User: How does this minibinder sit on its target, the UPF0145 protein PM1668 from Pasteurella multocida?

Target: MLITTTPSIEGKQIIEYKEVVFGEVVAGSNFIRDFFAGITDIIGGRSGAYESKIARARKEALEELQQQAKRLGANAVVGVEVNYTSINGEGKSMFMIVASGTAVVVR

Starting binder: SDNWDGVPFEDQAEAMMLAIEFLDIWRNGQLKDPAKLARVREILRRLEEIDRKYGQSDGLAKLIAHIKKILAQQ

The two are predicted to dock like this:
């Protein structure tokens, strides 16, 4: 499935707008603790250390976003953004990586 | 030890986001840009503030020492 940060895809026509779709990875203080516990490996610059902690979570958010788009019958997602945020409502504290975009059909 | 349980989650999340921003700047070789260098000094100041207030993460302390080392090479 094609995903892009742009509002459209050059050479393709949007023939249907489905819905806004999301992919989320939710983590508590354990994720942050593990990030800092591994900081020496991240600083050491070995391939994959930094990517395995944040990139994996980001990749999971984008994969969930694409699965939502597929369930709606879309073949692309446009206007994709990835944001990091904290949530302190409802008696819980969470760190979130949120991918968002608009599920569309292009041809 | 990396005990974040006594730290407000907003401060935990901020420390991690600042660390990510520093790592991106540093790994992409952007410290020669004066705006990026100034941003890293601001990141360091804020991370030091969090570390002083709570003082419970060996990982944060190691990151702070690393940032200071990198800045001293500029």
């Amino acid at each position: 499935m094609l995903i892009t940060t742009t509002p459209s895809i050059e050479g393709k026509q949007i023939i249907e707008y489905k819905e806004v779709v999301f992919g989320e990875v939710v983590a508590g203080s354990n994720f942050i603790r593990d990030f800092f516990a591994g900081i020496t490996d991240i600083i050491g610059g070995r391939s994959g250390a930094y990517e395995s902690k944040i990139a994996r979570a980001r990749k999971e958010a984008l994969e969930e976003l694409q699965q939502q788009a597929k369930r709606l019958g879309a073949n692309a997602v446009v206007g994709v953004e990835v944001n990091y945020t904290s949530i302190n409502g409802e008696g819980k504290s969470m760190f979130m990586i949120v991918a968002s975009g608009t599920a569309v059909v292009v041809r | 030890s990396d005990n974040w349980d006594g730290v407000p989650f907003e401060d935990q999340a901020e420390a991690m986001m600042l660390a990510i921003e520093f790592l991106d700047i540093w790994r992409n070789g952007q410290l020669k840009d004066p705006a990026k260098l100034a941003r890293v000094r601001e990141i360091l100041r804020r991370l030091e503030e969090i570390d002083r207030k709570y003082g419970q993460s060996d990982g944060l302390a190691k990151l702070i020492a690393h940032i200071k080392k990198i800045l001293a090479q500029q």

Expert: Mostly through helix 1. Binder F9, M16, A19 and I20 cover a hydrophobic surface that includes target I32, F35, F36 and F95, while helix 3 meets target F36, I39 and I43. The structures and binding effects are all computed, not measured, and may be mistaken. This design is our first reference, meaning the best so far.

User: What's the verdict on L60M in helix 3, where leucine rests on target F36?

Expert: Neutral, with predicted binding about the same. Methionine also meets F36, so it probably does the same hydrophobic job. L60 stays.

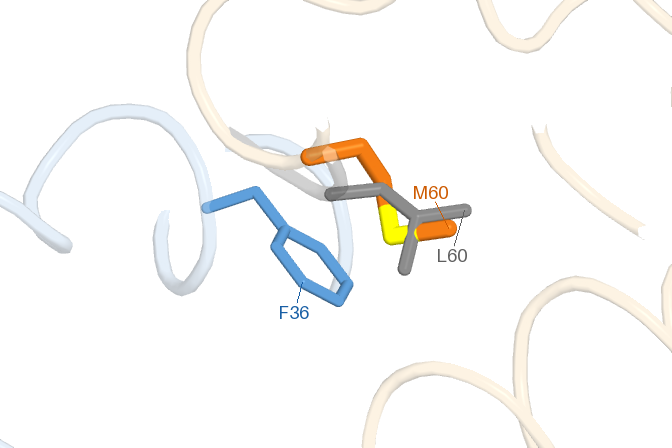
L60M beside target F36, with the old side chain gray, the new one orange and target residues blue. The close-ups each come from a single predicted structure, whose polar contacts are dashed; the discussion ignores those that don't recur across predictions.

User: Binder H66, also in helix 3, touches target I43. What happens to affinity with H66Y?

Expert: Predicted affinity holds steady. Tyrosine keeps the I43 contact, suggesting either ring serves. H66 stays.

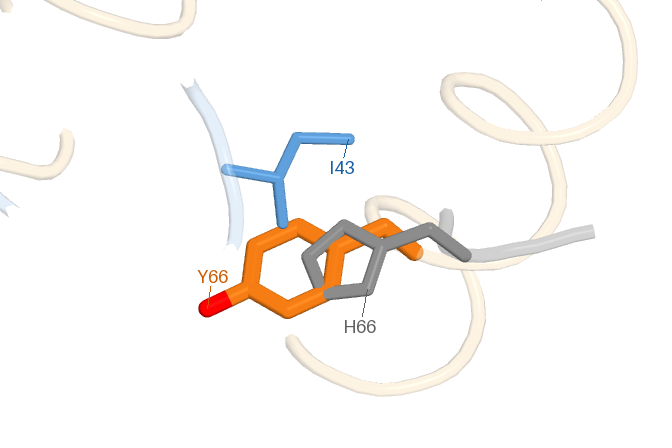
H66Y beside target I43.

User: In helix 1, binder L23 contacts target I42 and Y50. Does L23V weaken binding, as my colleague thinks?

Expert: No, modelled binding is comparable. The smaller valine still reaches both residues, which may explain the tolerance. We keep L23.

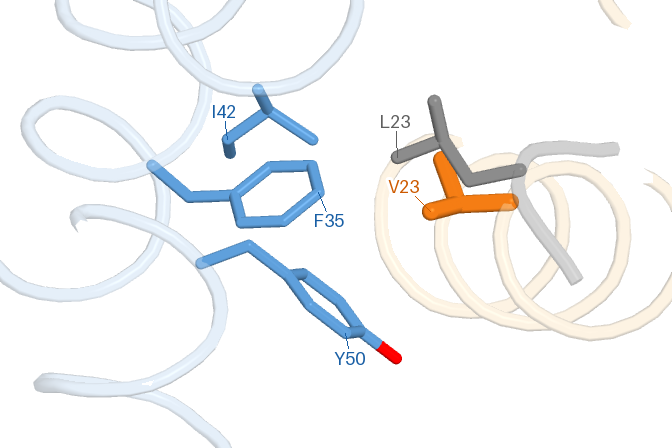
L23V with target F35, I42 and Y50.

User: What's the verdict on W26I? That helix 1 tryptophan leans on target I43.

Expert: Neutral in the prediction. Isoleucine makes no consistent target contact, so the tryptophan's contact seems dispensable. The reference is unchanged.

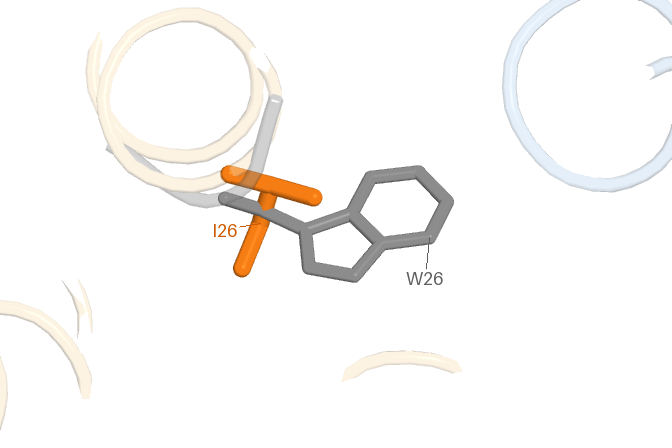
W26I, with the old binder overlaid on the new pose and no target residue near enough to draw.

User: What happens to affinity when L23M replaces the leucine against target I42 and Y50?

Expert: Computed affinity hardly moves. Methionine keeps I42 but loses Y50, hinting that this Y50 contact matters little. L23 remains.

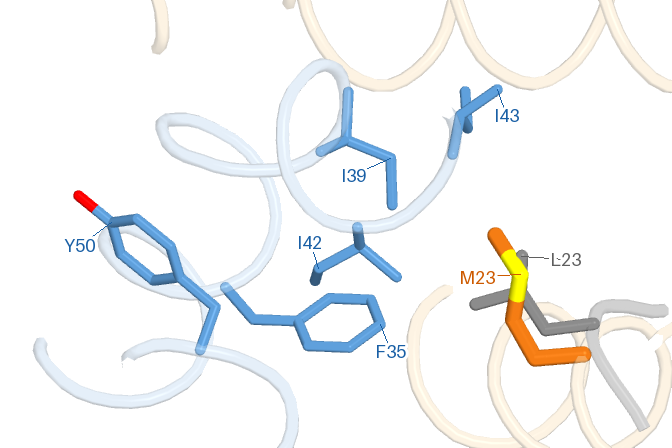
L23M with target F35, I39, I42, I43 and Y50.

User: Binder E10, in helix 1, has no stable target contact. My colleague expects E10D to bind more poorly. Is that so?

Expert: No, it is predicted to bind slightly more strongly. Aspartate hydrogen-bonds to S86 on a target strand, perhaps because the shorter side chain holds its carboxylate in a better spot. Other contacts shift too, including a new salt bridge from binder D24 to target R58, though that also appears in neutral mutants. E10D joins the reference.

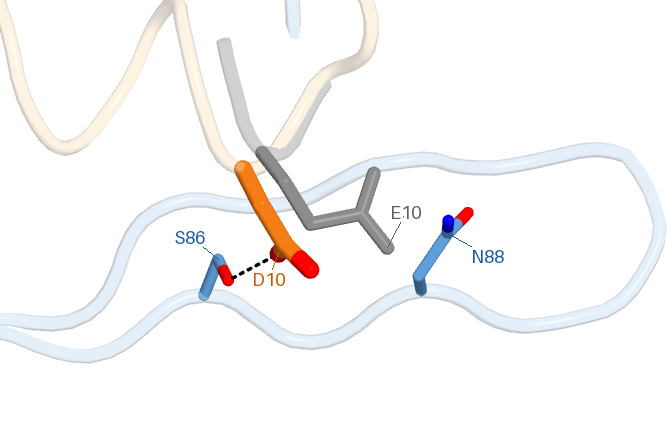
E10D with target S86 and N88.

User: In this reference, binder L23 touches target F35, I42 and Y50. What's the verdict on L23F?

Expert: Neutral: expected binding is essentially unchanged. The ring adds target I39 and I43, while some contacts elsewhere drop away. The position seems to accept hydrophobic side chains of various sizes without rewarding bulk, and L23 stays.

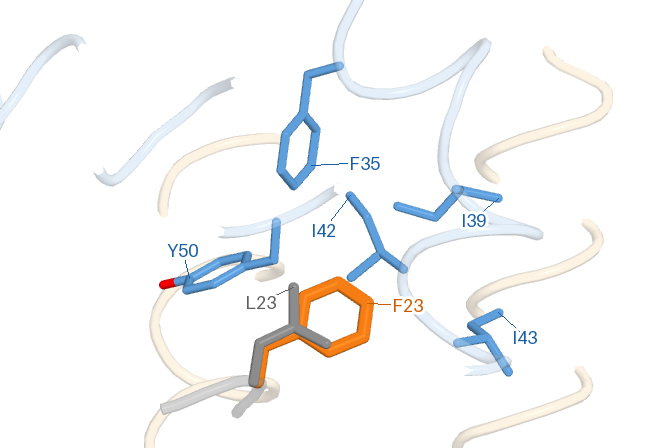
L23F with target F35, I39, I42, I43 and Y50.

User: Binder M17, in helix 1, lies against Y84 on a target strand. What does M17L do to affinity?

Expert: Predicted affinity stays level. Leucine touches target Y84 and F95, but binder I20 loses Y84, so gains and losses may cancel. The edit is not kept.

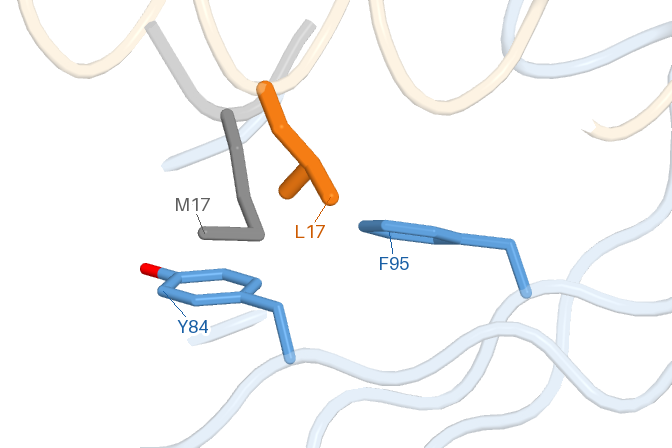
M17L with target Y84 and F95.

User: Binder D24, in helix 1, hydrogen-bonds to target Y50 and pairs with R58. Is my colleague right that D24E binds more poorly?

Expert: No, computed binding is comparable. The longer glutamate holds neither partner, suggesting these polar links add little, as is common where water competes. D24 stays.

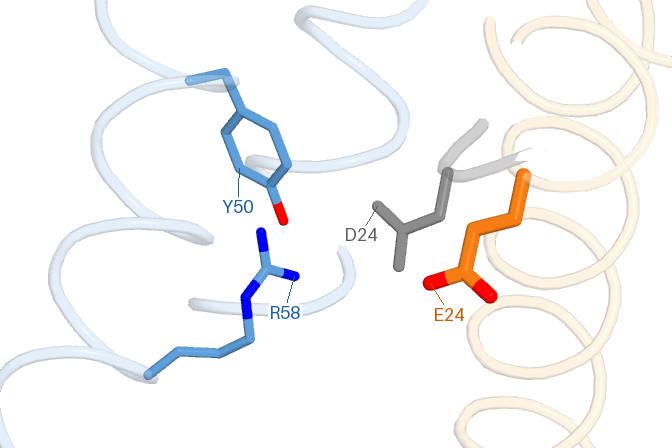
D24E with target Y50 and R58.

User: What's the verdict on A13L? This helix 1 alanine only grazes target I32, S86 and F95.

Expert: Favourable: predicted binding improves slightly. Leucine settles against target I32, T85, S86 and F95, probably filling space that alanine leaves between the target's helix and strands. The reference now carries E10D and A13L.

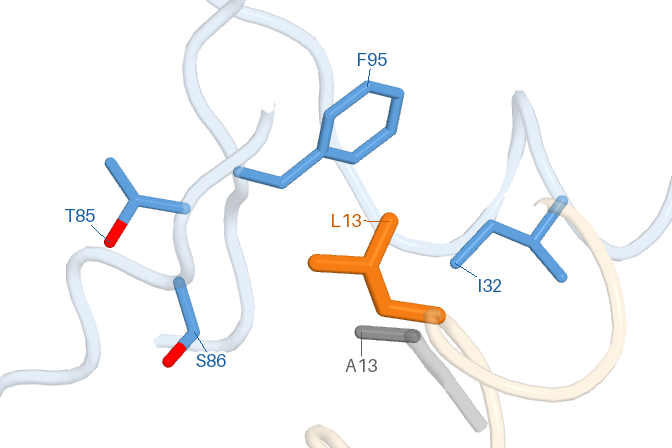
A13L with target I32, T85, S86 and F95.

User: Binder F9, early in helix 1, sits among target S29, I32, S86, S93, M94 and F95. What happens to affinity with F9L?

Expert: Predicted affinity falls. Leucine keeps S86, S93 and M94 but loses S29, I32 and F95. The larger, flat ring apparently spans this site in a way leucine cannot. F9 stays.

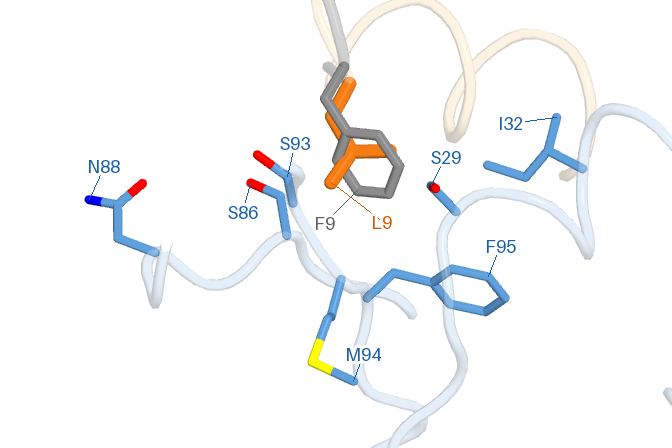
F9L with target S29, I32, S86, N88, S93, M94 and F95.

User: Binder M17 still rests on target Y84. Is M17V a weaker binder, as my colleague suspects?

Expert: No, it is modelled to bind more strongly. Valine keeps Y84, and binder L13 now reaches that tyrosine too. A compact side chain may leave room for L13, one helical turn away. That is an inference, and since the M17L mutant has alanine at 13, valine and leucine are not directly compared. M17V enters the reference.

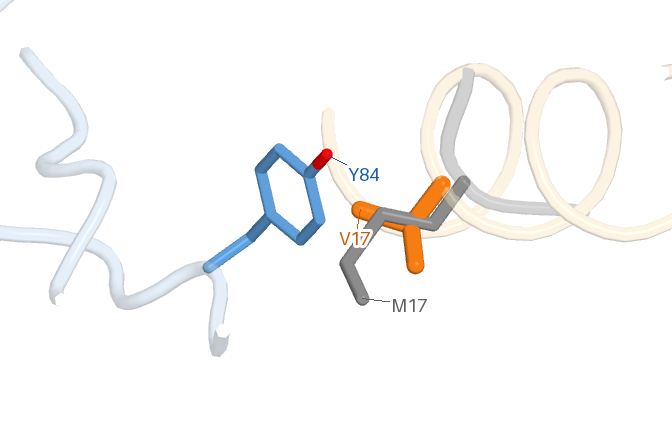
M17V beside target Y84.

User: With V17 in place, binder F9 has the same target neighbours as before. What's the verdict on F9L here?

Expert: Unfavourable, with weaker predicted binding. Leucine again gives up target S29, I32 and F95. The same loss in both backgrounds strengthens the case that the ring's reach matters, and F9 is retained.

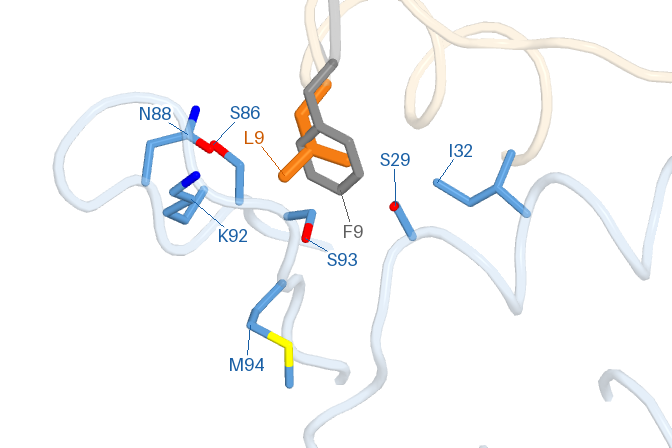
F9L with target S29, I32, S86, N88, K92, S93 and M94.

User: Binder M16, midway along helix 1, contacts target F31, I32, F35, F36 and F95. What happens to affinity with M16F?

Expert: It holds steady in the prediction. Phenylalanine trades target F36 for I54 and keeps the others, so this aromatic patch seems to accept either side chain. M16 stays.

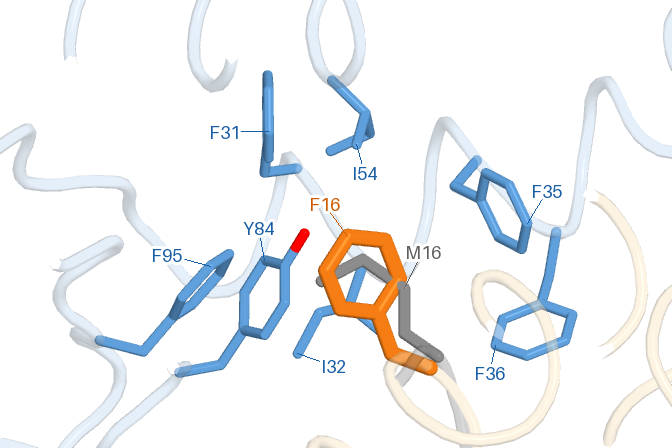
M16F with target F31, I32, F35, F36, I54, Y84 and F95.

User: Which design is best overall?

Expert: The one combining E10D, A13L and M17V. Its predicted binding is far better than the starting design's, with moderate confidence in the modelled interface.

Final binder: SDNWDGVPFDDQLEAMVLAIEFLDIWRNGQLKDPAKLARVREILRRLEEIDRKYGQSDGLAKLIAHIKKILAQQ

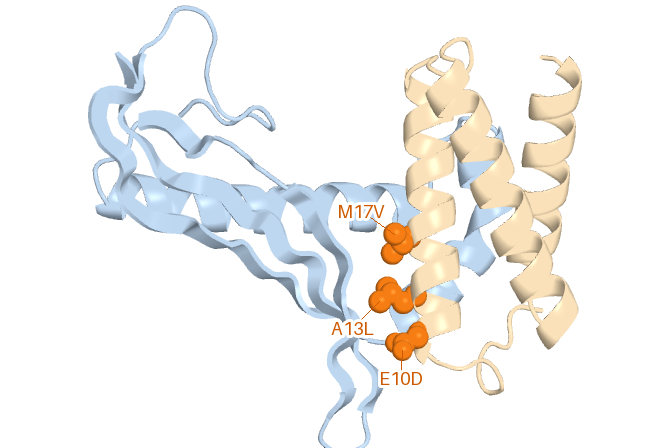
The final complex, with the target pale blue, the binder pale orange and the side chains changed by E10D, A13L and M17V as orange spheres.

User: What does this target want from a binder?

Expert: The predictions favour a hydrophobic helix face bridging the target's helices and strands. On the binder, that means phenylalanine at 9 and leucine at 13, both reaching target I32 and F95, a compact valine at 17 against target Y84, and aspartate at 10 to hydrogen-bond with target S86.

Binder M16, A19, I20 and L23 continue that face over target F35, while L60, L63 and H66 flank it from helix 3. Positions 16, 23 and 60 tolerate the hydrophobic alternatives tried, and the contacts of binder D24 and W26 look less important.

The edit the predictions disfavour is shrinking F9 to leucine. They also give no reason to add bulk at 16, 23 or 66, where larger aromatic side chains bring no clear gain.